The binder covers a largely helical surface of the divalent-cation tolerance protein CutA from Chlamydiota. Neighbouring helices and their adjoining loops present a mix of charged, polar and nonpolar side chains to an antibody Fv.

Target sequence: MSHKWPICVNKKGFVQIYWTCGSIGEAREIACYLVENHLVACANIIPNVESVYLWKEKLESGAEVKVIFKTREEKFEAVKETILQRCSYDVPEILQVPITDGHQPYLDWVASQMPKP

Starting antibody: VH: DVQLQESGPSLVKPSQTLSLTCSVTGDSVTRGLSSWIRKFPGNRLEYMGFVKSNGKAYYNPSLKSRISITRDTSKNQYYLDLNSVTTEDTATYYCANPDLEYWGQGTLVTVSA VL: DIVLTQSPATLSVTPGNSVSLSCRASQSVSILLHWYQQKSHESPRLLIKYASILESGIPSRFSGSGSGTDFTLSINSVETEDFGMYFCQQSYKRTGTFGGGTKLEIK

Here is the predicted structure of the unmutated complex.
Amino acid sequence: MSHKWPICVNKKGFVQIYWTCGSIGEAREIACYLVENHLVACANIIPNVESVYLWKEKLESGAEVKVIFKTREEKFEAVKETILQRCSYDVPEILQVPITDGHQPYLDWVASQMPKP
Amino acid sequence: DVQLQESGPSLVKPSQTLSLTCSVTGDSVTRGLSSWIRKFPGNRLEYMGFVKSNGKAYYNPSLKSRISITRDTSKNQYYLDLNSVTTEDTATYYCANPDLEYWGQGTLVTVSA
Amino acid sequence: DIVLTQSPATLSVTPGNSVSLSCRASQSVSILLHWYQQKSHESPRLLIKYASILESGIPSRFSGSGSGTDFTLSINSVETEDFGMYFCQQSYKRTGTFGGGTKLEIK
Repeated sequence: MSHKWPICVNKKGFVQIYWTCGSIGEAREIACYLVENHLVACANIIPNVESVYLWKEKLESGAEVKVIFKTREEKFEAVKETILQRCSYDVPEILQVPITDGHQPYLDWVASQMPKP
Repeated sequence: DVQLQESGPSLVKPSQTLSLTCSVTGDSVTRGLSSWIRKFPGNRLEYMGFVKSNGKAYYNPSLKSRISITRDTSKNQYYLDLNSVTTEDTATYYCANPDLEYWGQGTLVTVSA
Repeated sequence: DIVLTQSPATLSVTPGNSVSLSCRASQSVSILLHWYQQKSHESPRLLIKYASILESGIPSRFSGSGSGTDFTLSINSVETEDFGMYFCQQSYKRTGTFGGGTKLEIK
């Protein structure tokens, strides 16, 4: 009998979206836009993130801004495409992280910010 | 609050360059996407291209060799240049910012000899 | 290119009745589908963004639904001011494309 991983269906349907950009102004502008259009419930903006990486085999570091959104899973593509159209980076960090559990009143609030049509 | 106004010639001869200006008031031209759209006779709309807040432009592939979209932030304006026009470029030209949320009134440009 | 097919091409309606306008995409555009109204001698006006979000200042008789490839604009109890052209537009791929439009006219 073959073993299969259970299909992990996110029955709550909530995700965090991680986005990194180069300036606080861009972070604020795009975050406000996404919240106002009900594509995300909220954004946490973390200024002054120090990023360390290799670029063309050279160790580099720089200051960036990280933004964390909370939203429904079905909104991810729209959020991603909106950021890609507006952001300055050609290949920005945009990652989806499923929320597997949480404080239910908080999750209820997230759902309330993006009512179903 | 945001207002956009297209300006430029209403008549252009074939093979010339069509040059239009969009003047933006009530917001910065660098907020969001600054776009050019045209409407052909027969009600077909074509998204021509846009310039992002960082100044990088993206063009409809069907126009890429002929189109240029630039801006002047000090005048709060952005521009369309369409090279080597033909009668098929006769259309009403609109600017829109941010993204496609607010549109100008449109300007009819006729390409004829 | 993503082709947006709108149907019907023309829709005749008596004021007070409700209507639905269809937009079908040749491939999935997620919820990145927007609806515009254009009346004679006017510029297009954004009605619905991201498939279902009503733009500020647009009457609540307008609503949108759908995701992926099939989208609907609904007008509950059409008013005389609603007659004109309606366009869908996708923003999934740059620089986006518009549908061919539906003309809503008085019966």

Heavy- and light-chain residues are prefixed H: and L:, and target residues have no prefix. Numbering runs sequentially along each chain. Initially the heavy chain meets Glu29 and the stretch from Leu84 to Asp90, while the light chain covers Tyr33, Asn37 to Leu39, and the helix bearing Ala78, Glu81 and Gln85.

All structures and binding outcomes here are computed rather than measured. Each design is built from and compared with the working design, the best so far.

## Design 1

Would you keep H:Phe50Arg/L:Arg94Leu or drop it? Drop it; predicted binding suffers badly.

Beforehand, H:Phe50 grazes Gln85 and L:Arg94 hydrogen-bonds to the backbone of Leu84. Leucine cannot make that side-chain bond, and arginine brings charge to a formerly nonpolar position. The variant has no reliable pose, so neither explanation can be checked.

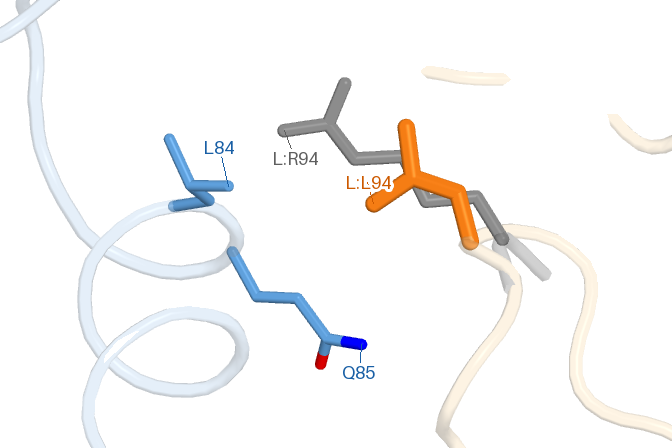
L:Arg94Leu near Leu84 and Gln85, overlaid on the earlier pose, with the old side chain gray, the new one orange and target residues blue. Throughout, dashed lines are the polar contacts of just the one model drawn; the text follows the consensus of the predictions, so the two can differ.

## Design 2

Does H:Pro98Ile/L:Ser91Asn leave binding unchanged? No, predicted binding goes up, and this becomes the working design.

H:Ile98 packs against Gln85, whereas proline made no steady contact. L:Asn91 retains the backbone hydrogen bond to Gln85 and adds one through its side chain. Elsewhere, H:Arg31 gains a salt bridge to Glu29, while H:Leu33 loses its packing on Gln85 and L:Arg94 its bond to Leu84. Closer engagement of Gln85 plausibly helps, though the credit cannot be divided.

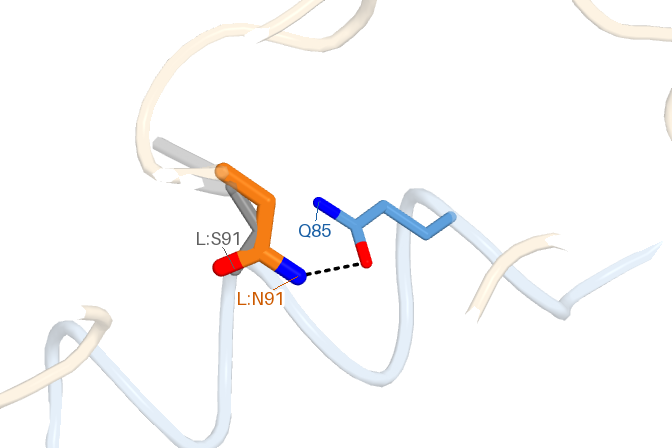
L:Ser91Asn beside Gln85.

## Design 3

Is it fair to say that L:Ser30Asn/L:Tyr50Phe/L:Asn91Asp/L:Tyr92Phe outperforms the working design? No; predicted performance is on par, so it is not adopted.

Without hydroxyls, L:Phe50 and L:Phe92 lose their hydrogen bonds to Tyr33 and Glu77, but both rings still pack. L:Asp91 keeps only the backbone bond to Gln85. L:Asn30 may compensate by bonding to the Glu74 backbone and packing on Ala78. The rings seem to matter more than their hydroxyls.

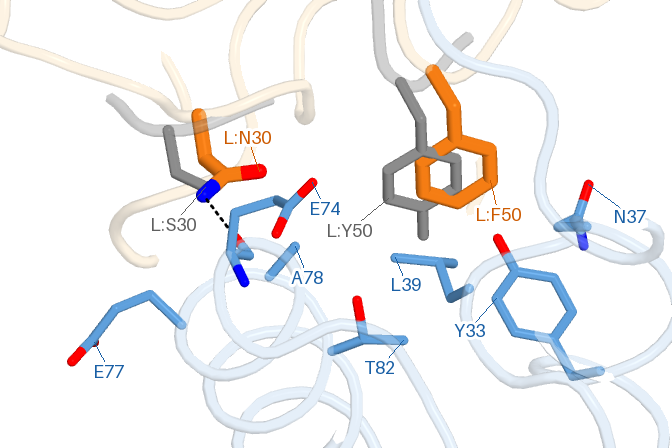
L:Tyr50Phe and L:Ser30Asn with Tyr33, Asn37, Leu39, Glu74, Glu77 and Ala78.

## Design 4

How would you characterise the effect of H:Ile98Ala/L:Leu32Gln? Strongly unfavourable: modelled binding falls sharply.

H:Ala98 is too short to retain the packing on Gln85. L:Gln32 still meets Ala78 but loses leucine's contact with Glu81. The side-chain bonds from L:Asn91 to Gln85 and L:Tyr92 to Glu77 also disappear, suggesting that nonpolar bulk against this helix supports nearby polar contacts.

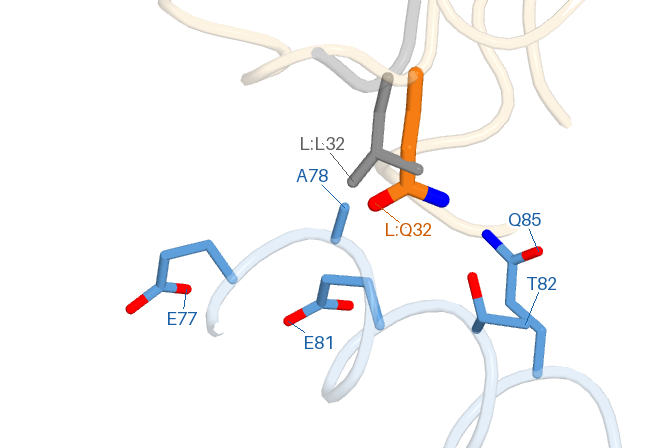
L:Leu32Gln with Glu77, Ala78, Glu81, Thr82 and Gln85.

## Design 5

Should H:Arg31His/H:Asn54Gly/L:Ser52Thr/L:Ile53Val be kept? No; binding is predicted to be far weaker.

H:His31 loses the Glu29 salt bridge, and H:Gly54 gives up hydrogen bonds to Asp90 and the Ser88 backbone. L:Thr52 still packs on Pro117, but the shorter L:Val53 loses His38 and only brushes Asn37. The pose shifts, perhaps because several outer anchors weaken together.

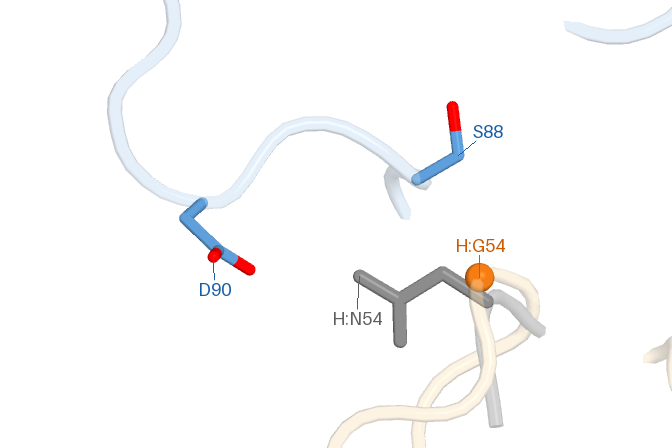
H:Asn54Gly beside Ser88 and Asp90.

## Design 6

Is binding unchanged by H:Arg31Asn/L:Arg94Trp? No, predicted binding goes down steeply.

Asparagine lacks the charge and reach of H:Arg31 for pairing with Glu29. L:Arg94 only skims Leu84 in the working design, and a bulky tryptophan may be hard to fit there. With no dependable pose for the variant, both ideas remain conjecture.

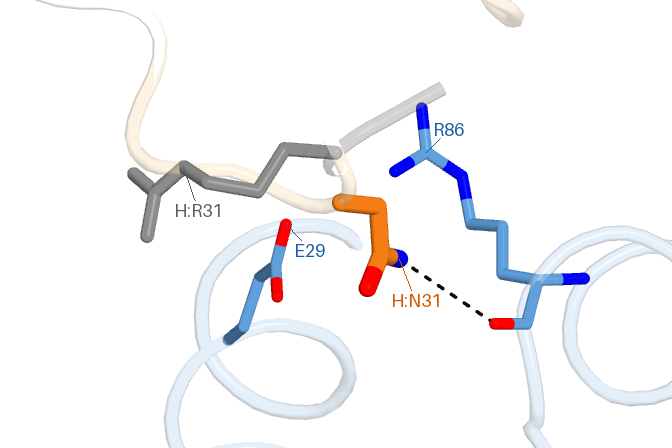
H:Arg31Asn with Glu29 and Arg86.

## Design 7

Does H:Ser53Gly/H:Asp99Gly/L:Ser30Gly/L:Ser52Asp outperform the working design? No; it is predicted to underperform.

H:Gly99 loses aspartate's salt bridge to Arg86 and its packing on Tyr33, while H:Gly53 loses serine's bond to the Arg86 backbone. L:Gly30 gives up only faint contacts, and L:Asp52 stays against Pro117. Releasing Arg86 is a likely cost, although the added glycines could also loosen the loops.

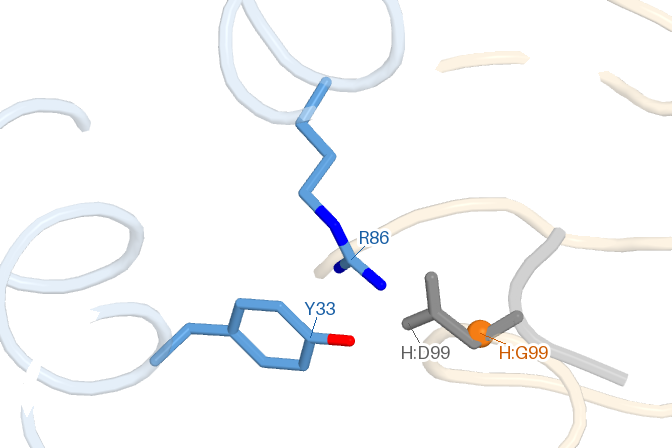
H:Asp99Gly with Tyr33 and Arg86.

## Design 8

What is the effect of L:Ile53Tyr/L:Asn91Gln? Neutral: predicted binding is about the same, and the working design stands.

L:Tyr53 keeps His38 and trades packing on Asn37 for a hydrogen bond to Lys75. L:Gln91 retains the backbone bond to Gln85 but replaces the side-chain bond with packing. These exchanges appear to balance, suggesting that both positions have room for larger residues.

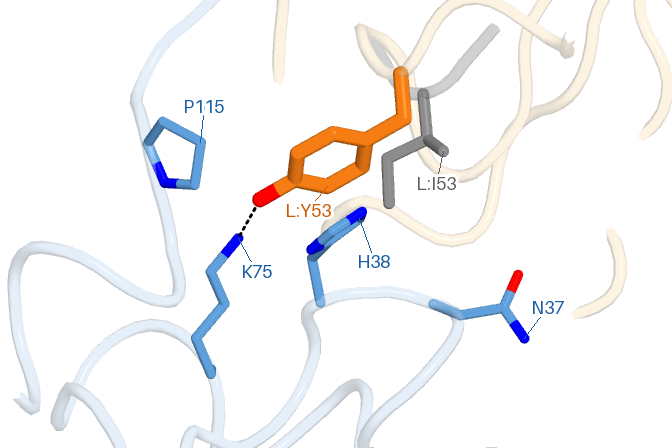
L:Ile53Tyr with Asn37, His38, Lys75 and Pro115.

## Design 9

Would you keep or drop L:Leu32Phe/L:Tyr92Thr? Drop it; computed binding is much poorer.

In the working design, both L:Leu32 and L:Tyr92 pack on Glu81, with the leucine also against Ala78 and the tyrosine bonded to Glu77. Phenylalanine may crowd the helix, and threonine may fall short of it. No trustworthy pose emerges to distinguish these possibilities.

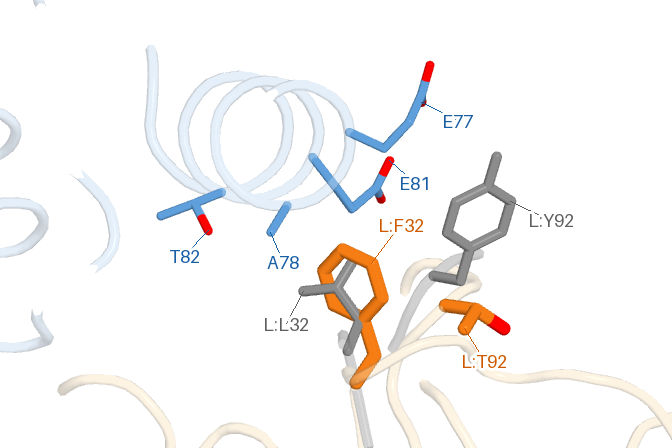
L:Leu32Phe and L:Tyr92Thr with Glu77, Ala78, Glu81 and Thr82.

## Design 10

Does H:Asp99Leu/L:Tyr92Ser leave binding as it was? No, it goes down in the prediction.

H:Leu99 preserves packing on Tyr33 but cannot form a salt bridge with Arg86. L:Ser92 loses the Glu77 bond and scarcely reaches Glu81. Packing also thins at Ser88, Asn37 and elsewhere on Tyr33. Bulk alone seems a poor replacement for the charge of H:Asp99, though the missing ring could contribute too.

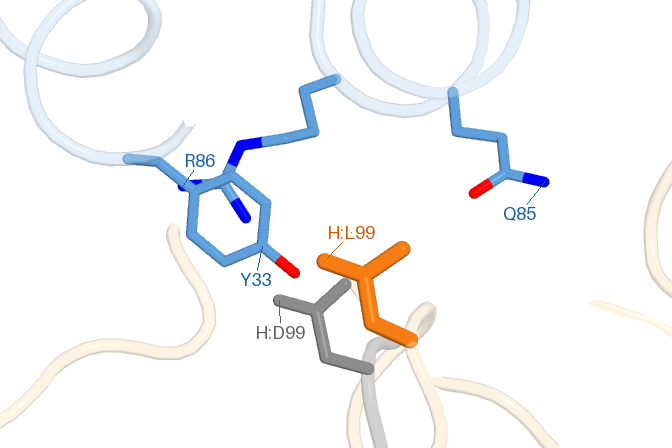
H:Asp99Leu with Tyr33, Gln85 and Arg86.

## Design 11

Is it accurate to say that H:Arg31Ser/H:Asp99Ala/L:Ser30Gly/L:Tyr92Pro beats the working design? No; its predicted binding is weaker.

The salt bridges to Glu29 and Arg86 both vanish, and neither L:Gly30 nor L:Pro92 holds a steady contact. L:Tyr50 exchanges Tyr33 and Asn37 for Ala78. A new hydrogen bond from H:Glu101 to Tyr33 apparently cannot offset these losses.

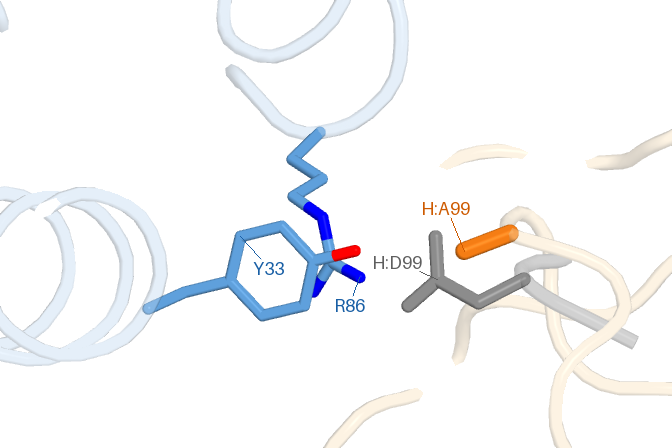
H:Asp99Ala with Tyr33 and Arg86.

## Design 12

How would you describe the effect of L:Tyr50Asp/L:Ser52Ala? Very unfavourable: expected binding drops sharply.

L:Tyr50 bonds to Tyr33 and packs across Tyr33, Asn37 and Leu39, while L:Ser52 rests on Pro117. The variant cannot be placed with confidence. Since phenylalanine at L:50 was tolerated in Design 3, replacing the ring with a small, charged group is the likelier cause.

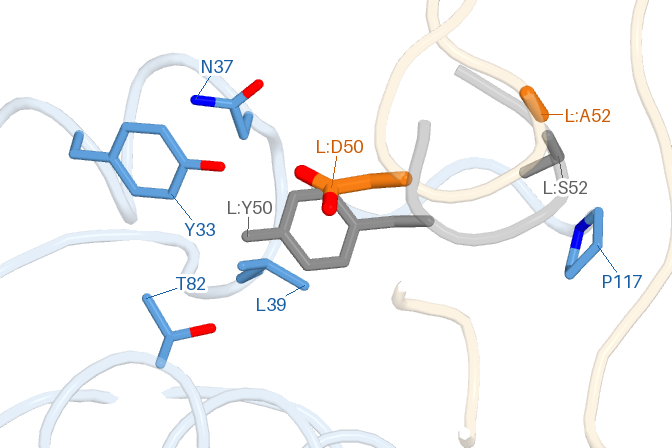
L:Tyr50Asp and L:Ser52Ala with Tyr33, Asn37, Leu39, Thr82 and Pro117.

## Design 13

Would you keep L:Asn91Phe/L:Lys93Gly or drop it? Keep it; predicted binding improves, making this the working design.

L:Phe91 retains the backbone bond to Gln85 and packs against it in place of asparagine's side-chain bond. L:Lys93 had no steady contact, but L:Gly93 hydrogen-bonds through its backbone to Glu81 and Gln85. Glycine's conformational freedom may let the loop present its main chain to the helix.

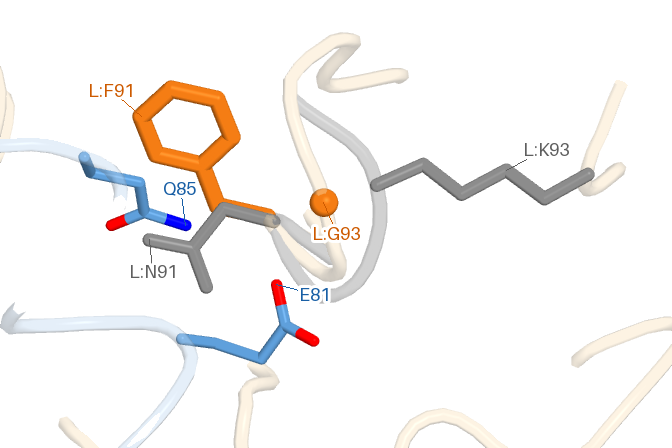
L:Asn91Phe and L:Lys93Gly with Glu81 and Gln85.

## Design 14

Does L:Phe91Ser/L:Gly93Lys leave binding unchanged? No, modelled binding goes down.

Both positions return to their starting residues. L:Ser91 hardly meets Gln85, and L:Lys93 loses the backbone bonds to Glu81 and Gln85. The heavy chain gains packing on Arg86 and trades its Glu29 salt bridge for a backbone bond. The reversal supports the phenylalanine and glycine as a pair without separating their contributions.

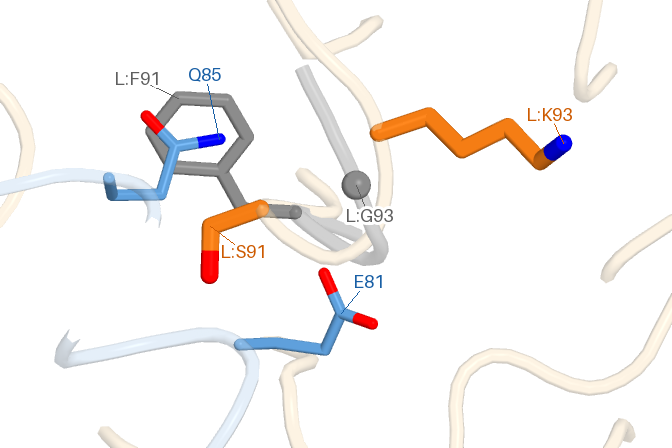
L:Phe91Ser and L:Gly93Lys with Glu81 and Gln85.

## Design 15

Can L:Ser52Asn/L:Ile53Leu/L:Tyr92His/L:Arg94Phe be said to outperform the working design? Yes; it is predicted to bind better and takes its place.

L:Phe94 packs on Leu84 and Gln85, where arginine only brushed Leu84 and Asp90. L:Leu53 adds Asn37 to the existing His38 contact, although L:Lys49 stops packing on Asn37. L:His92 preserves tyrosine's bond to Glu77 and packing on Glu81, and L:Asn52 lightly touches Lys116 and Pro117. Added packing is a plausible explanation, but no substitution is tested alone.

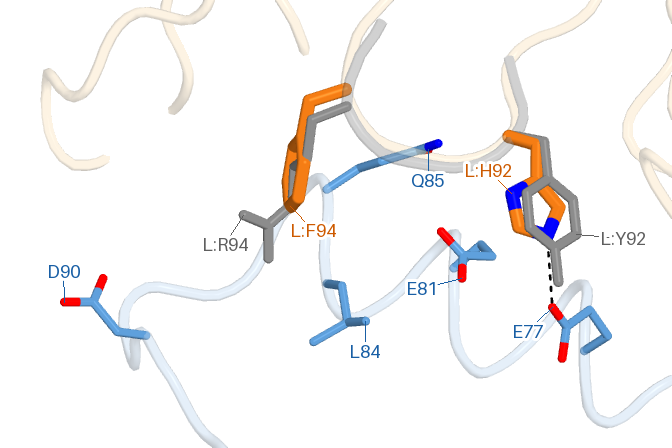
L:Tyr92His and L:Arg94Phe with Glu77, Glu81, Leu84, Gln85 and Asp90.

## Design 16

How does L:Ile31Thr/L:Gly93Gln affect binding? Very unfavourably: predicted binding is far poorer.

The smaller, polar L:Thr31 loses most of isoleucine's contact with Ala78. L:Gln93 loses the backbone bonds to Glu81 and Gln85, and L:His92 releases Glu77. New contacts with Thr82 and Gln85 elsewhere do not appear to compensate. Glutamine thus behaves like lysine at L:93, consistent with a preference for glycine.

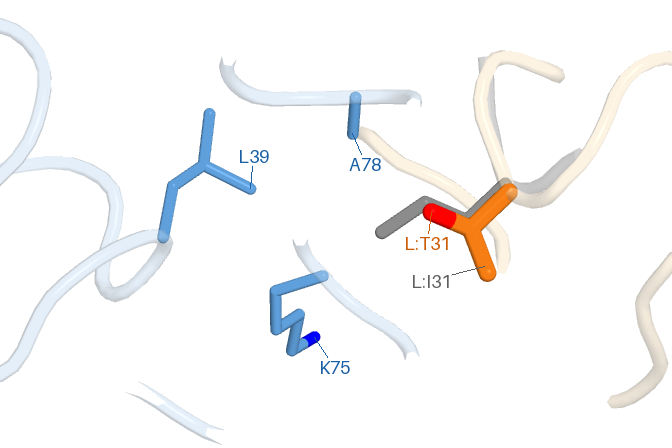
L:Ile31Thr with Leu39, Lys75 and Ala78.

## Design 17

Is L:Lys49Phe/L:Asn52Asp/L:Phe91Thr/L:Phe94Leu one to keep or drop? Drop it; predicted binding suffers severely.

The substitutions remove the framework lysine that bonds to Asn37, add charge near Lys116 and Pro117, and replace both rings that pack on Gln85. No credible pose results, so the damage cannot be assigned. Leucine at L:94 also accompanied the loss of a reliable pose in Design 1.

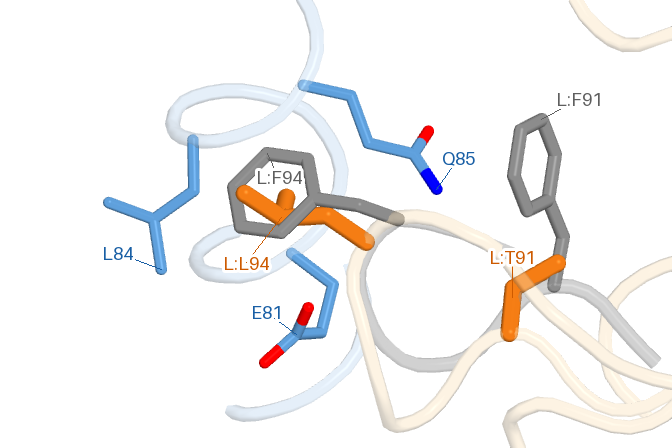
L:Phe94Leu and L:Phe91Thr with Glu81, Leu84 and Gln85.

## What the target asks of a binder

Design 15 is the best overall, with a confidently modelled interface and far better predicted binding than the start. It carries H:Pro98Ile and L:Ser52Asn/L:Ile53Leu/L:Ser91Phe/L:Tyr92His/L:Lys93Gly/L:Arg94Phe.

Final antibody: VH: DVQLQESGPSLVKPSQTLSLTCSVTGDSVTRGLSSWIRKFPGNRLEYMGFVKSNGKAYYNPSLKSRISITRDTSKNQYYLDLNSVTTEDTATYYCANIDLEYWGQGTLVTVSA VL: DIVLTQSPATLSVTPGNSVSLSCRASQSVSILLHWYQQKSHESPRLLIKYANLLESGIPSRFSGSGSGTDFTLSINSVETEDFGMYFCQQFHGFTGTFGGGTKLEIK

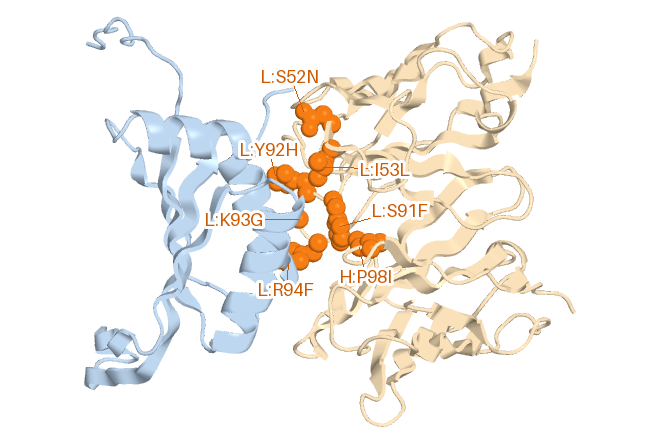
The final complex, with the target pale blue, the binder pale orange and side chains that differ from the start as orange spheres.

The predictions favour close coverage of the helix from Glu77 to Gln85. Phenylalanines at L:91 and L:94 pack around Gln85, glycine at L:93 offers backbone hydrogen bonds, and a ring at L:92 lies against Glu81. Aliphatic side chains at L:31 and L:32 cover Ala78. Isoleucine at H:98 belongs to the favoured combination, though it is not among the final contacts.

Around that centre, the models favour H:Arg31 opposite Glu29, H:Asp99 opposite Arg86, an aromatic L:50 over Asn37 and Leu39, and a sizeable L:53 against His38. H:Lys52, H:Asn54 and H:Lys56 supply polar contacts from Leu84 to Asp90, although the two lysines are never varied.

The predictions argue against removing the charges at H:31 and H:99, losing the rings at L:50 and L:92, making L:31 or L:32 polar, or replacing L:Gly93 with a long side chain. Size alone is no guide, since designs with phenylalanine at L:32 or tryptophan at L:94 also fare badly. Every design changes several residues, so these preferences are inferences from combinations.